Binder variants against a nitroreductase

The target is the oxygen-insensitive NAD(P)H nitroreductase from Succinivibrionaceae, shown here as a sequence that may be one domain of the protein.

Target sequence: MDFLELMQNRYTTKHYDESKKVSSEDFNTILEALRLTPSSVNLQPWKFFVAGDEKSKDKMRPCIMNFNVPRYDAATQALFICSYKKVDEAYFAKVLQKEEADGRIPDENIKAAQDQSRHKFTNMHTDHMAHWTGKQSYMALATAMYAAASLGIDTTALEGVDFEKADELLGIKDSNLTCQVVLIFGYRSKDDSNVMEIRPKSRLSMDELVTFL

Starting binder, a 94-residue minibinder: GSSFGSDDSFFDYLGSGVSRAAAMAEVLEVAQRARRRLEERADDPDSDDYLLIRYRYGGMIMVLLAEAGELPPPDEPISDDEAERRVERAIARL

Predicted structure:
Amino acid sequence: MDFLELMQNRYTTKHYDESKKVSSEDFNTILEALRLTPSSVNLQPWKFFVAGDEKSKDKMRPCIMNFNVPRYDAATQALFICSYKKVDEAYFAKVLQKEEADGRIPDENIKAAQDQSRHKFTNMHTDHMAHWTGKQSYMALATAMYAAASLGIDTTALEGVDFEKADELLGIKDSNLTCQVVLIFGYRSKDDSNVMEIRPKSRLSMDELVTFL
Amino acid sequence: GSSFGSDDSFFDYLGSGVSRAAAMAEVLEVAQRARRRLEERADDPDSDDYLLIRYRYGGMIMVLLAEAGELPPPDEPISDDEAERRVERAIARL
């Protein structure tokens, strides 16, 4: 699919047809794209929780603000995108070990240099870690949105969420993780209030947004 | 004007069955809970947890002030108390 056409045709869905479910196969494809999201120094400073059935969606529903509940309920899956508030040595070792296992590290000098660089750049953000890793997790958000669109699946990103409650319900409140945003997946209702025929996309002009130096 | 009713809004109440006033009131309640958490942690304002809660509180208040048409100029900061009063007055007018 032409990516520009994808960007032109997707929009933020407000109402879902609850009779249409995103298949597990399609959702697993979206999760694979999500897993491949790039991050600063390849830190991958995120964790994703999926509420993909009625029981798990009911568990998480109390963190969804009331004005978002109808679309949350009608969607198939909710993806809770979390990022790290701090990173420890075990985590650094895990990432490096996986890179080595995957054949990314050609020799011991590069291994040491990558490990040192990752430590230095990550530790520069110690006093604002969740903010920095939160920015990384929004790249994952965008990846999942566009992967869904490539499969004809509609999405809504939700910031109207009680994130302290989300962390509590996920069992991560006193951990190294915090929830940054929620993405819901489904198929638009025929009566969706935000269809582009009614609500055409609006963006600032190219001249406003882009300056060639 | 509407701050989050666009096709790319992350924070959106259109089509929910919830009035604008009710949506703003709900966000304010969550923000006020976050502020109480900040007050409980006032002894350690440089901690990552304090900073995270501060950012979340600030983000909610900024969205509410924008929705109310009450954003202060960047060089004229207002207190948390004044910000919440502006939001409360705006909700009451709806």
């Amino acid at each position: 699919m032409d990516f520009l056409e994808l960007m032109q045709n997707r929009y933020t869905t407000k109402h879902y047809d609850e009779s249409k479910k995103v298949s597990s196969e399609d959702f697993n494809t979206i999760l694979e794209a999500l897993r491949l999201t790039p991050s600063s120094v390849n830190l991958q400073p995120w964790k994703f929780f999926v509420a993909g059935d009625e029981k798990s969606k009911d568990k998480m529903r109390p963190c969804i603000m009331n004005f978002n509940v109808p679309r949350y309920d009608a969607a198939t899956q909710a993806l809770f995108i979390c990022s790290y508030k701090k990173v420890d040595e075990a985590y650094f070792a895990k990432v490096l070990q996986k890179e080595e296992a995957d054949g990314r590290i050609p020799d011991e000098n590069i291994k040491a240099a990558q490990d040192q660089s990752r430590h230095k750049f990550t530790n520069m953000h110690t006093d604002h870690m969740a903010h920095w890793t939160g920015k990384q997790s929004y790249m994952a958000l965008a990846t999942a949105m566009y992967a869904a669109a490539s499969l004809g699946i509609d999405t809504t990103a939700l910031e109207g969420v009680d994130f302290e409650k989300a962390d509590e319900l996920l069992g991560i409140k006193d951990s190294n993780l915090t929830c940054q945003v929620v993405l819901i997946f489904g198929y638009r209702s025929k009566d969706d209030s935000n269809v582009m025929e009614i609500r055409p996309k609006s963006r600032l002009s190219m001249d406003e947004l882009v300056t060639f130096l | 004007g509407s701050s989050f009713g666009s096709d790319d809004s992350f924070f959106d109440y259109l089509g929910s069955g919830v009035s604008r006033a009710a949506a703003m009131a709900e966000v304010l309640e969550v923000a006020q809970r976050a502020r109480r958490r900040l007050e409980e942690r006032a002894d350690d304002p440089d901690s990552d947890d304090y900073l995270l809660i501060r950012y979340r509180y600030g983000g909610m208040i900024m969205v509410l002030l924008a929705e109310a048409g009450e954003l202060p100029p960047p060089d004229e900061p207002i207190s948390d108390d004044e910000a919440e009063r502006r939001v409360e007055r705006a909700i009451a007018r709806l």

Every structure and binding outcome below was generated by a structure prediction model; none was measured.

1. The first variant carries V18E, D49V and R54K on the starting binder. Val18, in a binder loop, packs against the target's Phe67. Asp49, in helix 2, forms a salt bridge with the target's Lys85, while Arg54 in the same helix has no steady contact with the target. The V18E/D49V/R54K variant shows much poorer predicted binding, and the starting binder remains the running best. The model does not place the new side chains reliably, so no new contacts can be read. Val49 has no charge to pair with Lys85, which may contribute, but the three mutations cannot be separated.

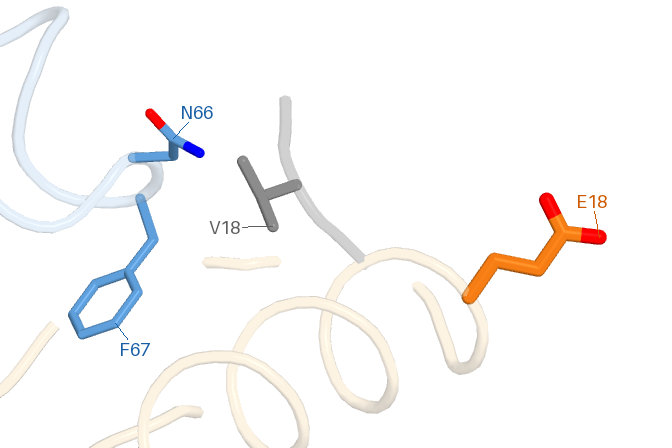
Close-up of V18E laid onto the earlier design's pose, with the old side chain gray, the new one orange and the target's Asn66 and Phe67 blue. Here and below, any dashes link polar atoms that lie close in one sampled model; the text counts only contacts that most of the models share.

2. The next variant is a single mutation, L52I, on the starting binder. Leu52 lies in helix 2 and packs on the target's Thr178. The L52I mutation boosts predicted affinity for the target, and the variant becomes the running best. Ile52 keeps Thr178 and also packs on the target's Lys85 and Ala130. Elsewhere, the binder's Asp7 gains a salt bridge with the target's Arg199. Both side chains are nonpolar and of equal size, so the difference probably lies in how the branched Ile fills this site.

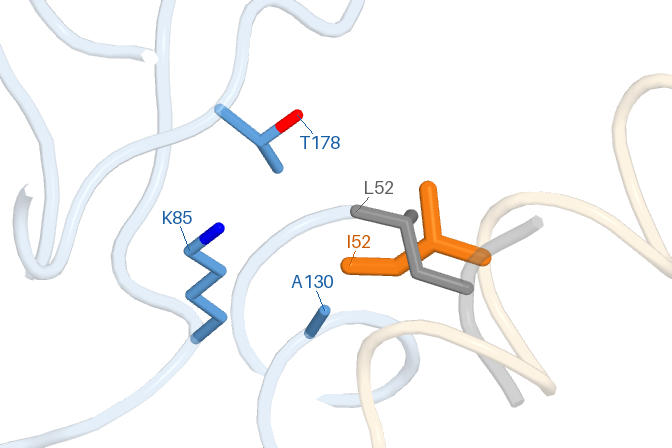
Close-up of L52I with the target's Lys85, Ala130 and Thr178.

3. D7E, E26R and D49E are now added to the running best. Asp7, in a loop, forms a salt bridge with the target's Arg199, packs on Asn194 and Arg199, and makes backbone hydrogen bonds to Lys14 and Asn194. Glu26, in helix 1, packs on the target's Met65 and Asn66, and its side chain hydrogen-bonds to the backbone of Asn66. Asp49 pairs with Lys85. On this prediction, D7E/E26R/D49E would make binding much weaker, so the running best stands. The new side chains have no dependable position, and the contacts leave the result unexplained. Two of the mutations keep their negative charge and only E26R reverses it, but that does not show which one matters.

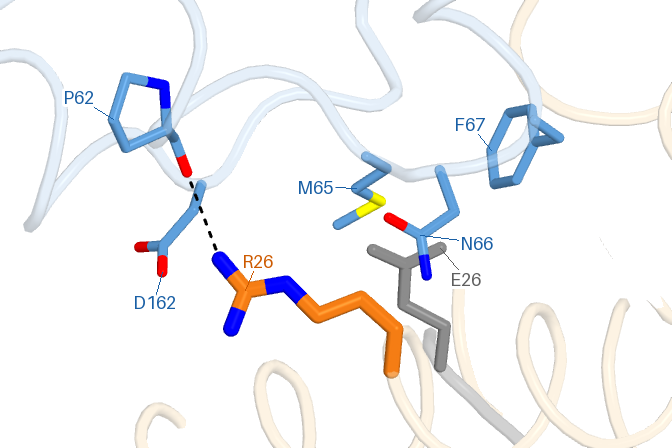
Close-up of E26R with the target's Pro62, Met65, Asn66, Phe67 and Asp162.

4. This variant adds G15D, A22E and I61M to the running best. Gly15, in a loop, makes a backbone hydrogen bond to the target's His15. Ala22 in helix 1 and Ile61 in helix 2 have no steady contact with the target. The G15D/A22E/I61M variant shows better predicted binding and becomes the running best. Asp15 packs on the target's His15 and hydrogen-bonds to Ser193, and the binder's Asp48 now packs on Lys85. Glu22 and Met61 still reach nothing steadily. The polar contacts of Asp15 are a plausible source of the gain, although G15D is not tested alone.

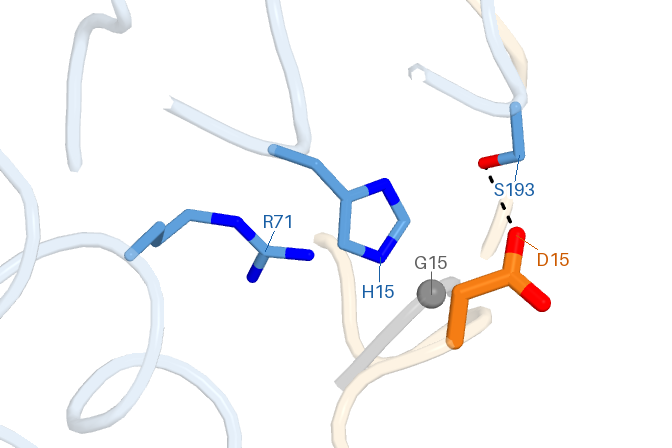
Close-up of G15D with the target's His15, Arg71 and Ser193.

5. D7E, D15G and L51E are made on the running best. Asp7 now has only light contacts, with the target's Thr12, Lys14, Asn194, Arg199 and Lys201. Asp15 packs on His15 and hydrogen-bonds to Ser193. Leu51, in helix 2, grazes the target's Asp127 and His128. The D7E/D15G/L51E mutation compromises predicted affinity for the target, and the running best is kept. Glu7 lightly touches Lys14 and Asn194, Gly15 only grazes His15, and Glu51 packs on His128. The binder's Tyr55 loses its packing on the target's His131. Glycine has no side chain to replace the hydrogen bond to Ser193, which may account for part of the loss.

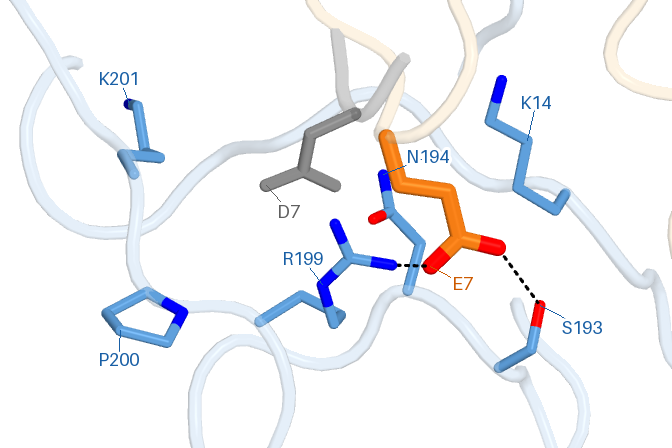
Close-up of D7E with the target's Lys14, Ser193, Asn194, Arg199, Pro200 and Lys201.

6. The running best next receives D8R alone. Asp8, in a loop, forms a salt bridge with the target's Arg203 and hydrogen-bonds to both the side chain and the backbone of Thr12. On this prediction, D8R would make binding weaker, and the running best does not change. Arg8 lies near the target's Arg199, a like charge, and makes none of the old contacts. The binder's Asp12 gains a salt bridge with Arg71, but Asp15 loses Ser193 and Asp48 loses Lys85. Since this is a single mutation, the reversed charge beside target arginines is the likely reason.

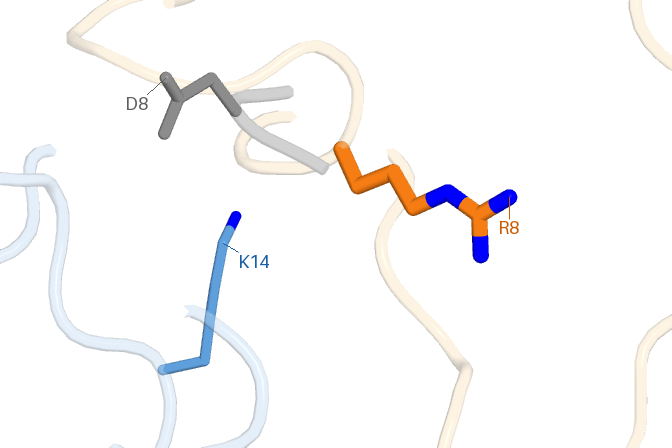
Close-up of D8R, the old binder laid onto the new pose, with the target's Lys14.

7. D15G, V18E, L51K and I52L are made together on the running best. Asp15 contacts the target's His15 and Ser193, Val18 packs on Asn66 and Phe67, Leu51 grazes Asp127 and His128, and Ile52 packs on Lys85, Ala130 and Thr178. The D15G/V18E/L51K/I52L variant shows much poorer predicted binding, leaving the running best in place. Gly15 barely reaches His15, and Leu52 keeps only Thr178. Glu18 still packs on Asn66 and Phe67, while the side chain of Lys51 gains a hydrogen bond to the backbone of Asp127. The binder's Arg33 loses its salt bridge with Glu164, and Asp48 its packing on Lys85. The lost contacts at 15 and 52 probably contribute, in unknown shares.

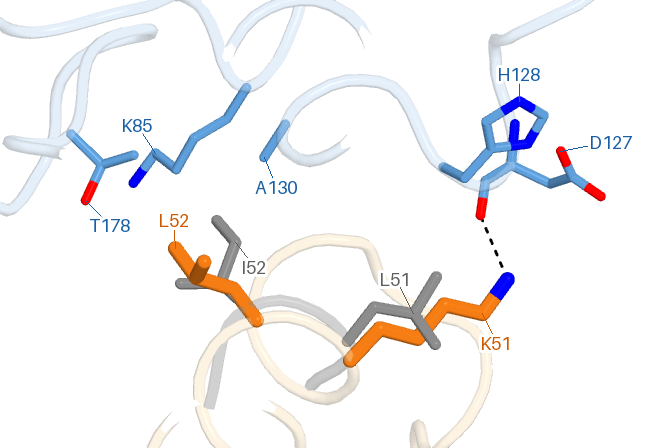
Close-up of I52L and L51K with the target's Lys85, Asp127, His128, Ala130 and Thr178.

8. F4Q, L14E, E26R and D48A are added to the running best. Phe4, in a loop, has no steady contact. Leu14, also in a loop, makes a backbone hydrogen bond to the target's Arg71. Glu26 packs on Met65 and Asn66 and hydrogen-bonds to the backbone of Asn66, and Asp48 packs on Lys85. The F4Q/L14E/E26R/D48A mutation boosts predicted affinity for the target, and this variant becomes the running best. Arg26 keeps its packing and forms a salt bridge with the target's Asp162. Gln4 and Glu14 make no steady contact, and Ala48 barely meets Lys85. The binder's Asp12 pairs with Arg71, Glu22 gains a backbone hydrogen bond to Asn66, and Arg33 packs on Glu164, while Tyr55 loses His131. The new charge pair at Arg26 may help, but E26R also appears in the much weaker D7E/E26R/D49E variant, so its effect is not isolated.

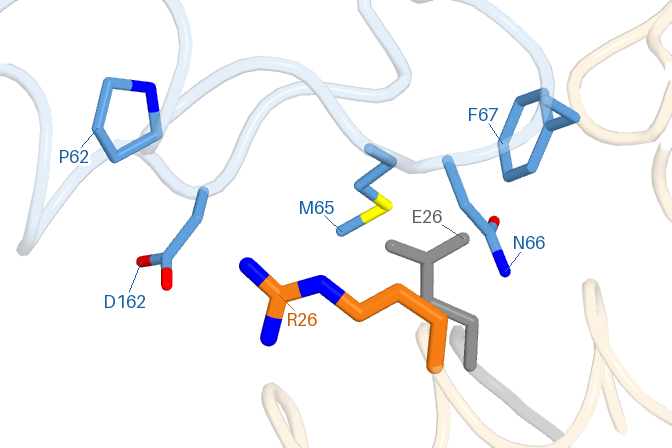
Close-up of E26R with the target's Pro62, Met65, Asn66, Phe67 and Asp162.

9. Y13W, A23E, R33A and R37T are made on the running best. Tyr13, in a loop, grazes the target's Phe67, and Ala23, in helix 1, packs on it. Further along helix 1, Arg33 forms salt bridges with Asp162 and Glu164, and Arg37 pairs with Glu164 despite lying near Lys173. On this prediction, Y13W/A23E/R33A/R37T would make binding much weaker, and the running best stays. The new side chains cannot be placed with confidence. Neither Ala33 nor Thr37 carries a charge to pair with the target's acids, a likely part of the loss.

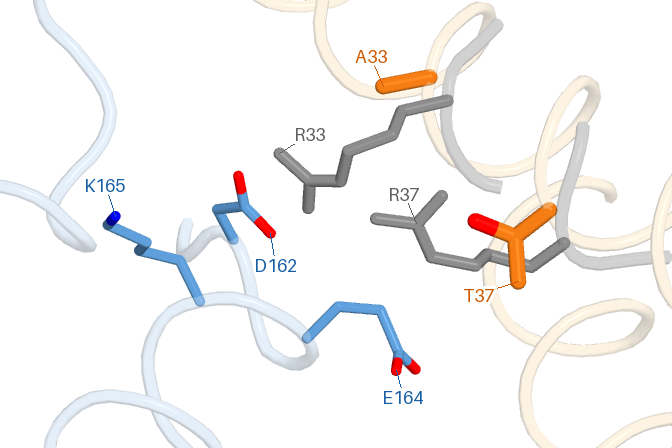
Close-up of R33A and R37T with the target's Asp162, Glu164 and Lys165.

10. The mutations here are D7E, E22T, A23G and M60Y, on the running best. Asp7 grazes the target's Arg199, Glu22 makes a backbone hydrogen bond to Asn66, Ala23 packs on Phe67, and Met60, in helix 2, lightly touches Met65. The D7E/E22T/A23G/M60Y variant shows essentially unchanged predicted binding, so the running best is retained. Glu7 packs on and hydrogen-bonds to Thr12 and forms a salt bridge with Arg203. Tyr60 packs on Met65, and its side chain hydrogen-bonds to the backbones of Val161 and Phe163. Ile52 again packs on Thr178. Against this, Thr22 and Gly23 keep only light contacts. Gains and losses may cancel.

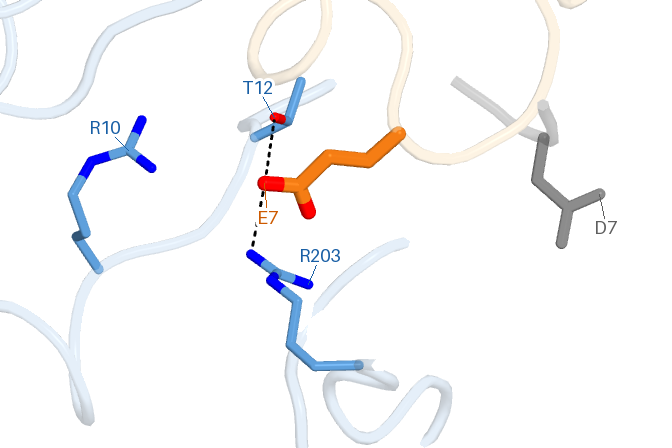
Close-up of D7E, the old binder laid onto the new pose, with the target's Arg10, Thr12 and Arg203.

11. D12E, R33P and R56K are made on the running best. Asp12, in a loop, packs on the target's Lys14, forms salt bridges with Lys14 and Arg71, and makes a backbone hydrogen bond to Arg71. Arg33 pairs with Asp162 and Glu164. Arg56, in helix 2, packs on Phe163 and hydrogen-bonds to Thr178 and to the backbone of Cys179. The D12E/R33P/R56K mutation severely compromises predicted affinity for the target, and the running best is unchanged. Glu12 keeps Lys14 but loses Arg71, Pro33 touches nothing steadily, and Lys56 keeps Phe163 but loses both hydrogen bonds. Arg26 also loses Asp162, while Asp7 and Asp15 gain backbone hydrogen bonds to Thr12 and His15. Proline tends to disrupt helices, so R33P may cost more than its salt bridges.

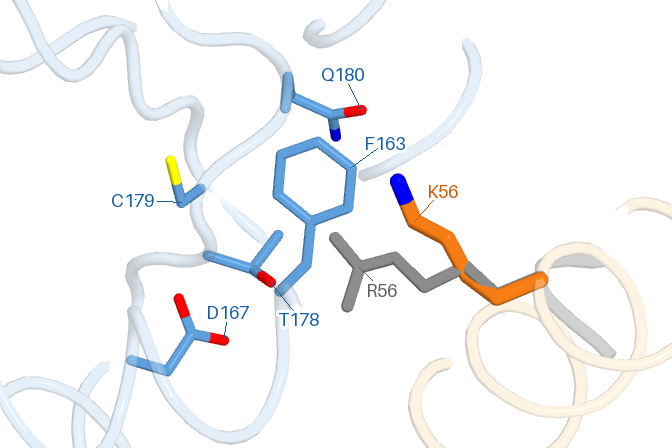
Close-up of R56K with the target's Phe163, Asp167, Thr178, Cys179 and Gln180.

12. A23S, V30K, I52T and R56M are made on the running best. Ala23 packs on the target's Phe67, Val30 in helix 1 packs on Met65 and Asp162, Ile52 packs on Lys85 and Ala130, and Arg56 holds Phe163, Thr178 and Cys179 as before. On this prediction, A23S/V30K/I52T/R56M would make binding much weaker, and the running best holds. No reliable placement is available for the new side chains. Methionine cannot supply arginine's hydrogen bonds, a probable but unisolated contribution.

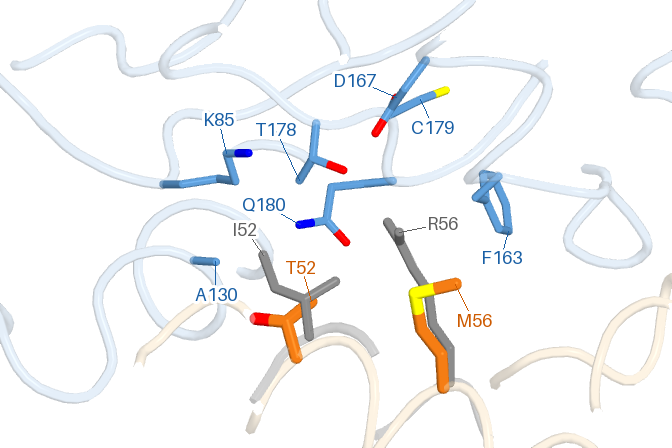
Close-up of R56M and I52T laid onto the earlier design's pose, with the target's Lys85, Ala130, Phe163, Asp167, Thr178, Cys179 and Gln180.

13. R56F is made alone on the running best. Arg56 packs on the target's Phe163 and hydrogen-bonds to Thr178 and to the backbone of Cys179. The R56F variant shows much poorer predicted binding, and the running best remains. Phe56 has no trustworthy position. Its side chain is aromatic but cannot hydrogen-bond as arginine does, which is the likely reason for the loss.

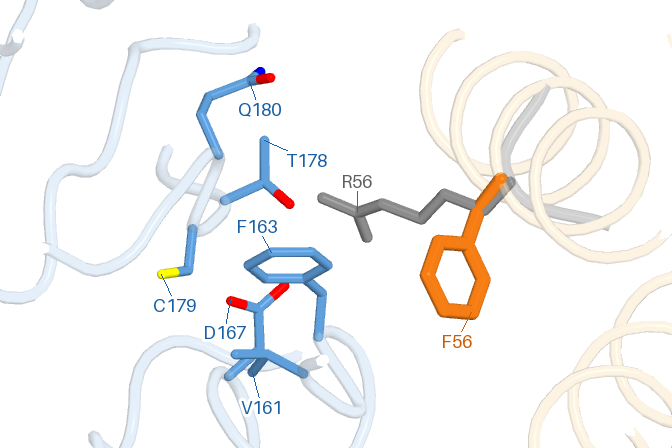
Close-up of R56F with the target's Val161, Phe163, Asp167, Thr178, Cys179 and Gln180.

14. R26K, V30A and R37T are made on the running best. Arg26 packs on the target's Met65 and Asn66 and pairs with Asp162, Val30 packs on Met65 and Asp162, and Arg37 pairs with Glu164. The R26K/V30A/R37T mutation compromises predicted affinity for the target, and the running best is kept. Lys26 retains its packing but not the salt bridge, Ala30 loses Met65, and Thr37 has no steady contact. Asp12 and Arg33 also lose their salt bridges with Arg71 and Glu164. The loss of charge pairs along helix 1 is the likely common factor.

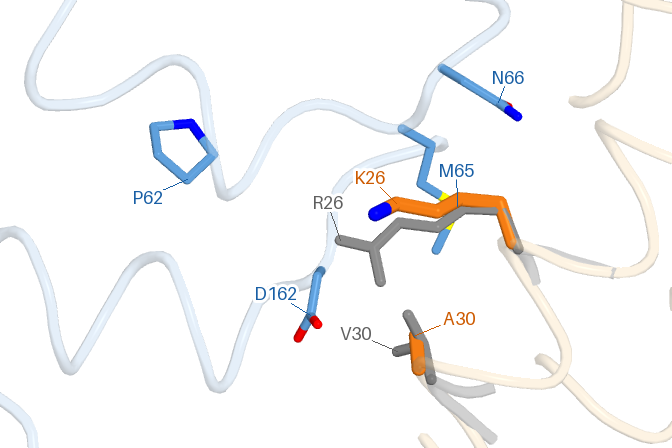
Close-up of R26K and V30A with the target's Pro62, Met65, Asn66 and Asp162.

15. S16L, V30K and A48E are made on the running best. Ser16, in a loop, packs on the target's Phe67, Val30 packs on Met65 and Asp162, and Ala48, in helix 2, barely meets Lys85. On this prediction, S16L/V30K/A48E would make binding much weaker, and the running best is not replaced. The new side chains lack a dependable pose, so the contacts do not explain the result. Lysine at position 30 puts a charge where a small nonpolar side chain had packed, which may contribute.

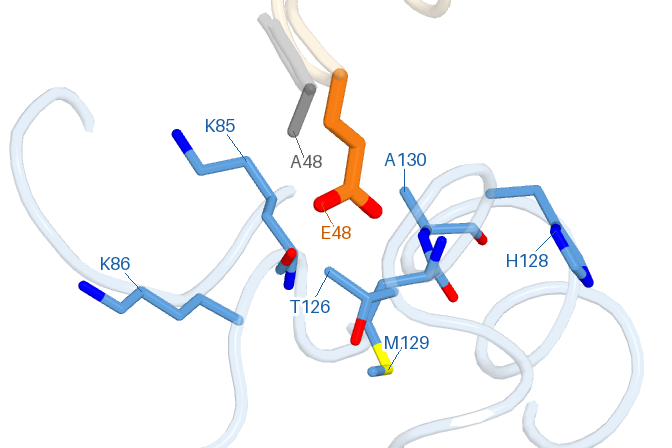
Close-up of A48E laid onto the earlier design's pose, with the target's Lys85, Lys86, Thr126, His128, Met129 and Ala130.

The overall best is the F4Q/L14E/E26R/D48A variant, which also carries L52I and G15D/A22E/I61M. It is predicted to bind far more strongly than the starting binder.

Final binder: GSSQGSDDSFFDYEDSGVSRAEAMARVLEVAQRARRRLEERADDPDSADYLIIRYRYGGMMMVLLAEAGELPPPDEPISDDEAERRVERAIARL

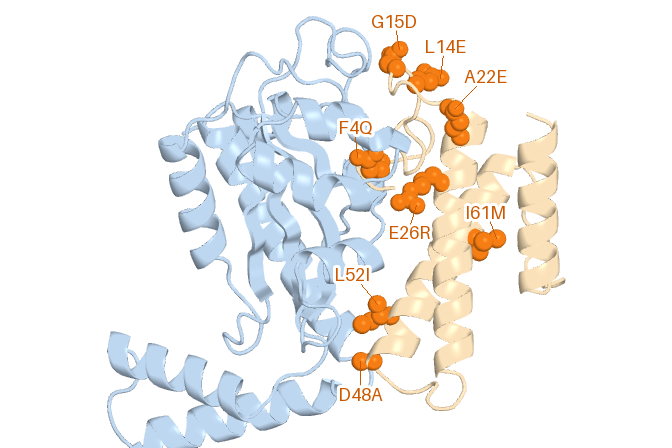
The whole final complex, with the target pale blue, the binder pale orange and the side chains that differ from the start shown as orange spheres.

The predictions favor a binder that matches three parts of this target. On helix 2, position 56 calls for arginine, which packs on the target's Phe163 and hydrogen-bonds to Thr178 and Cys179; phenylalanine fails there alone, and lysine and methionine fail in combinations. Position 52 favors isoleucine over leucine, while threonine appears only in a failed combination. On helix 1, arginines at 33 and 37 suit the target's acidic Asp162 and Glu164, and every variant that removes either is predicted to be weaker. Arginine at 26 can join them, though its benefit depends on context or companions. Valine at 30 suits its mixed site better than lysine or alanine in the combinations tried. In the loops, aspartate at 8 is favored near basic residues, and arginine there is best avoided. Aspartates at 12 and 15 also look useful, and small residues at 16 and 18 pack on Phe67, but these positions are never tested alone. Position 7 accepts glutamate in one combination, as position 23 accepts glycine, so neither appears strict.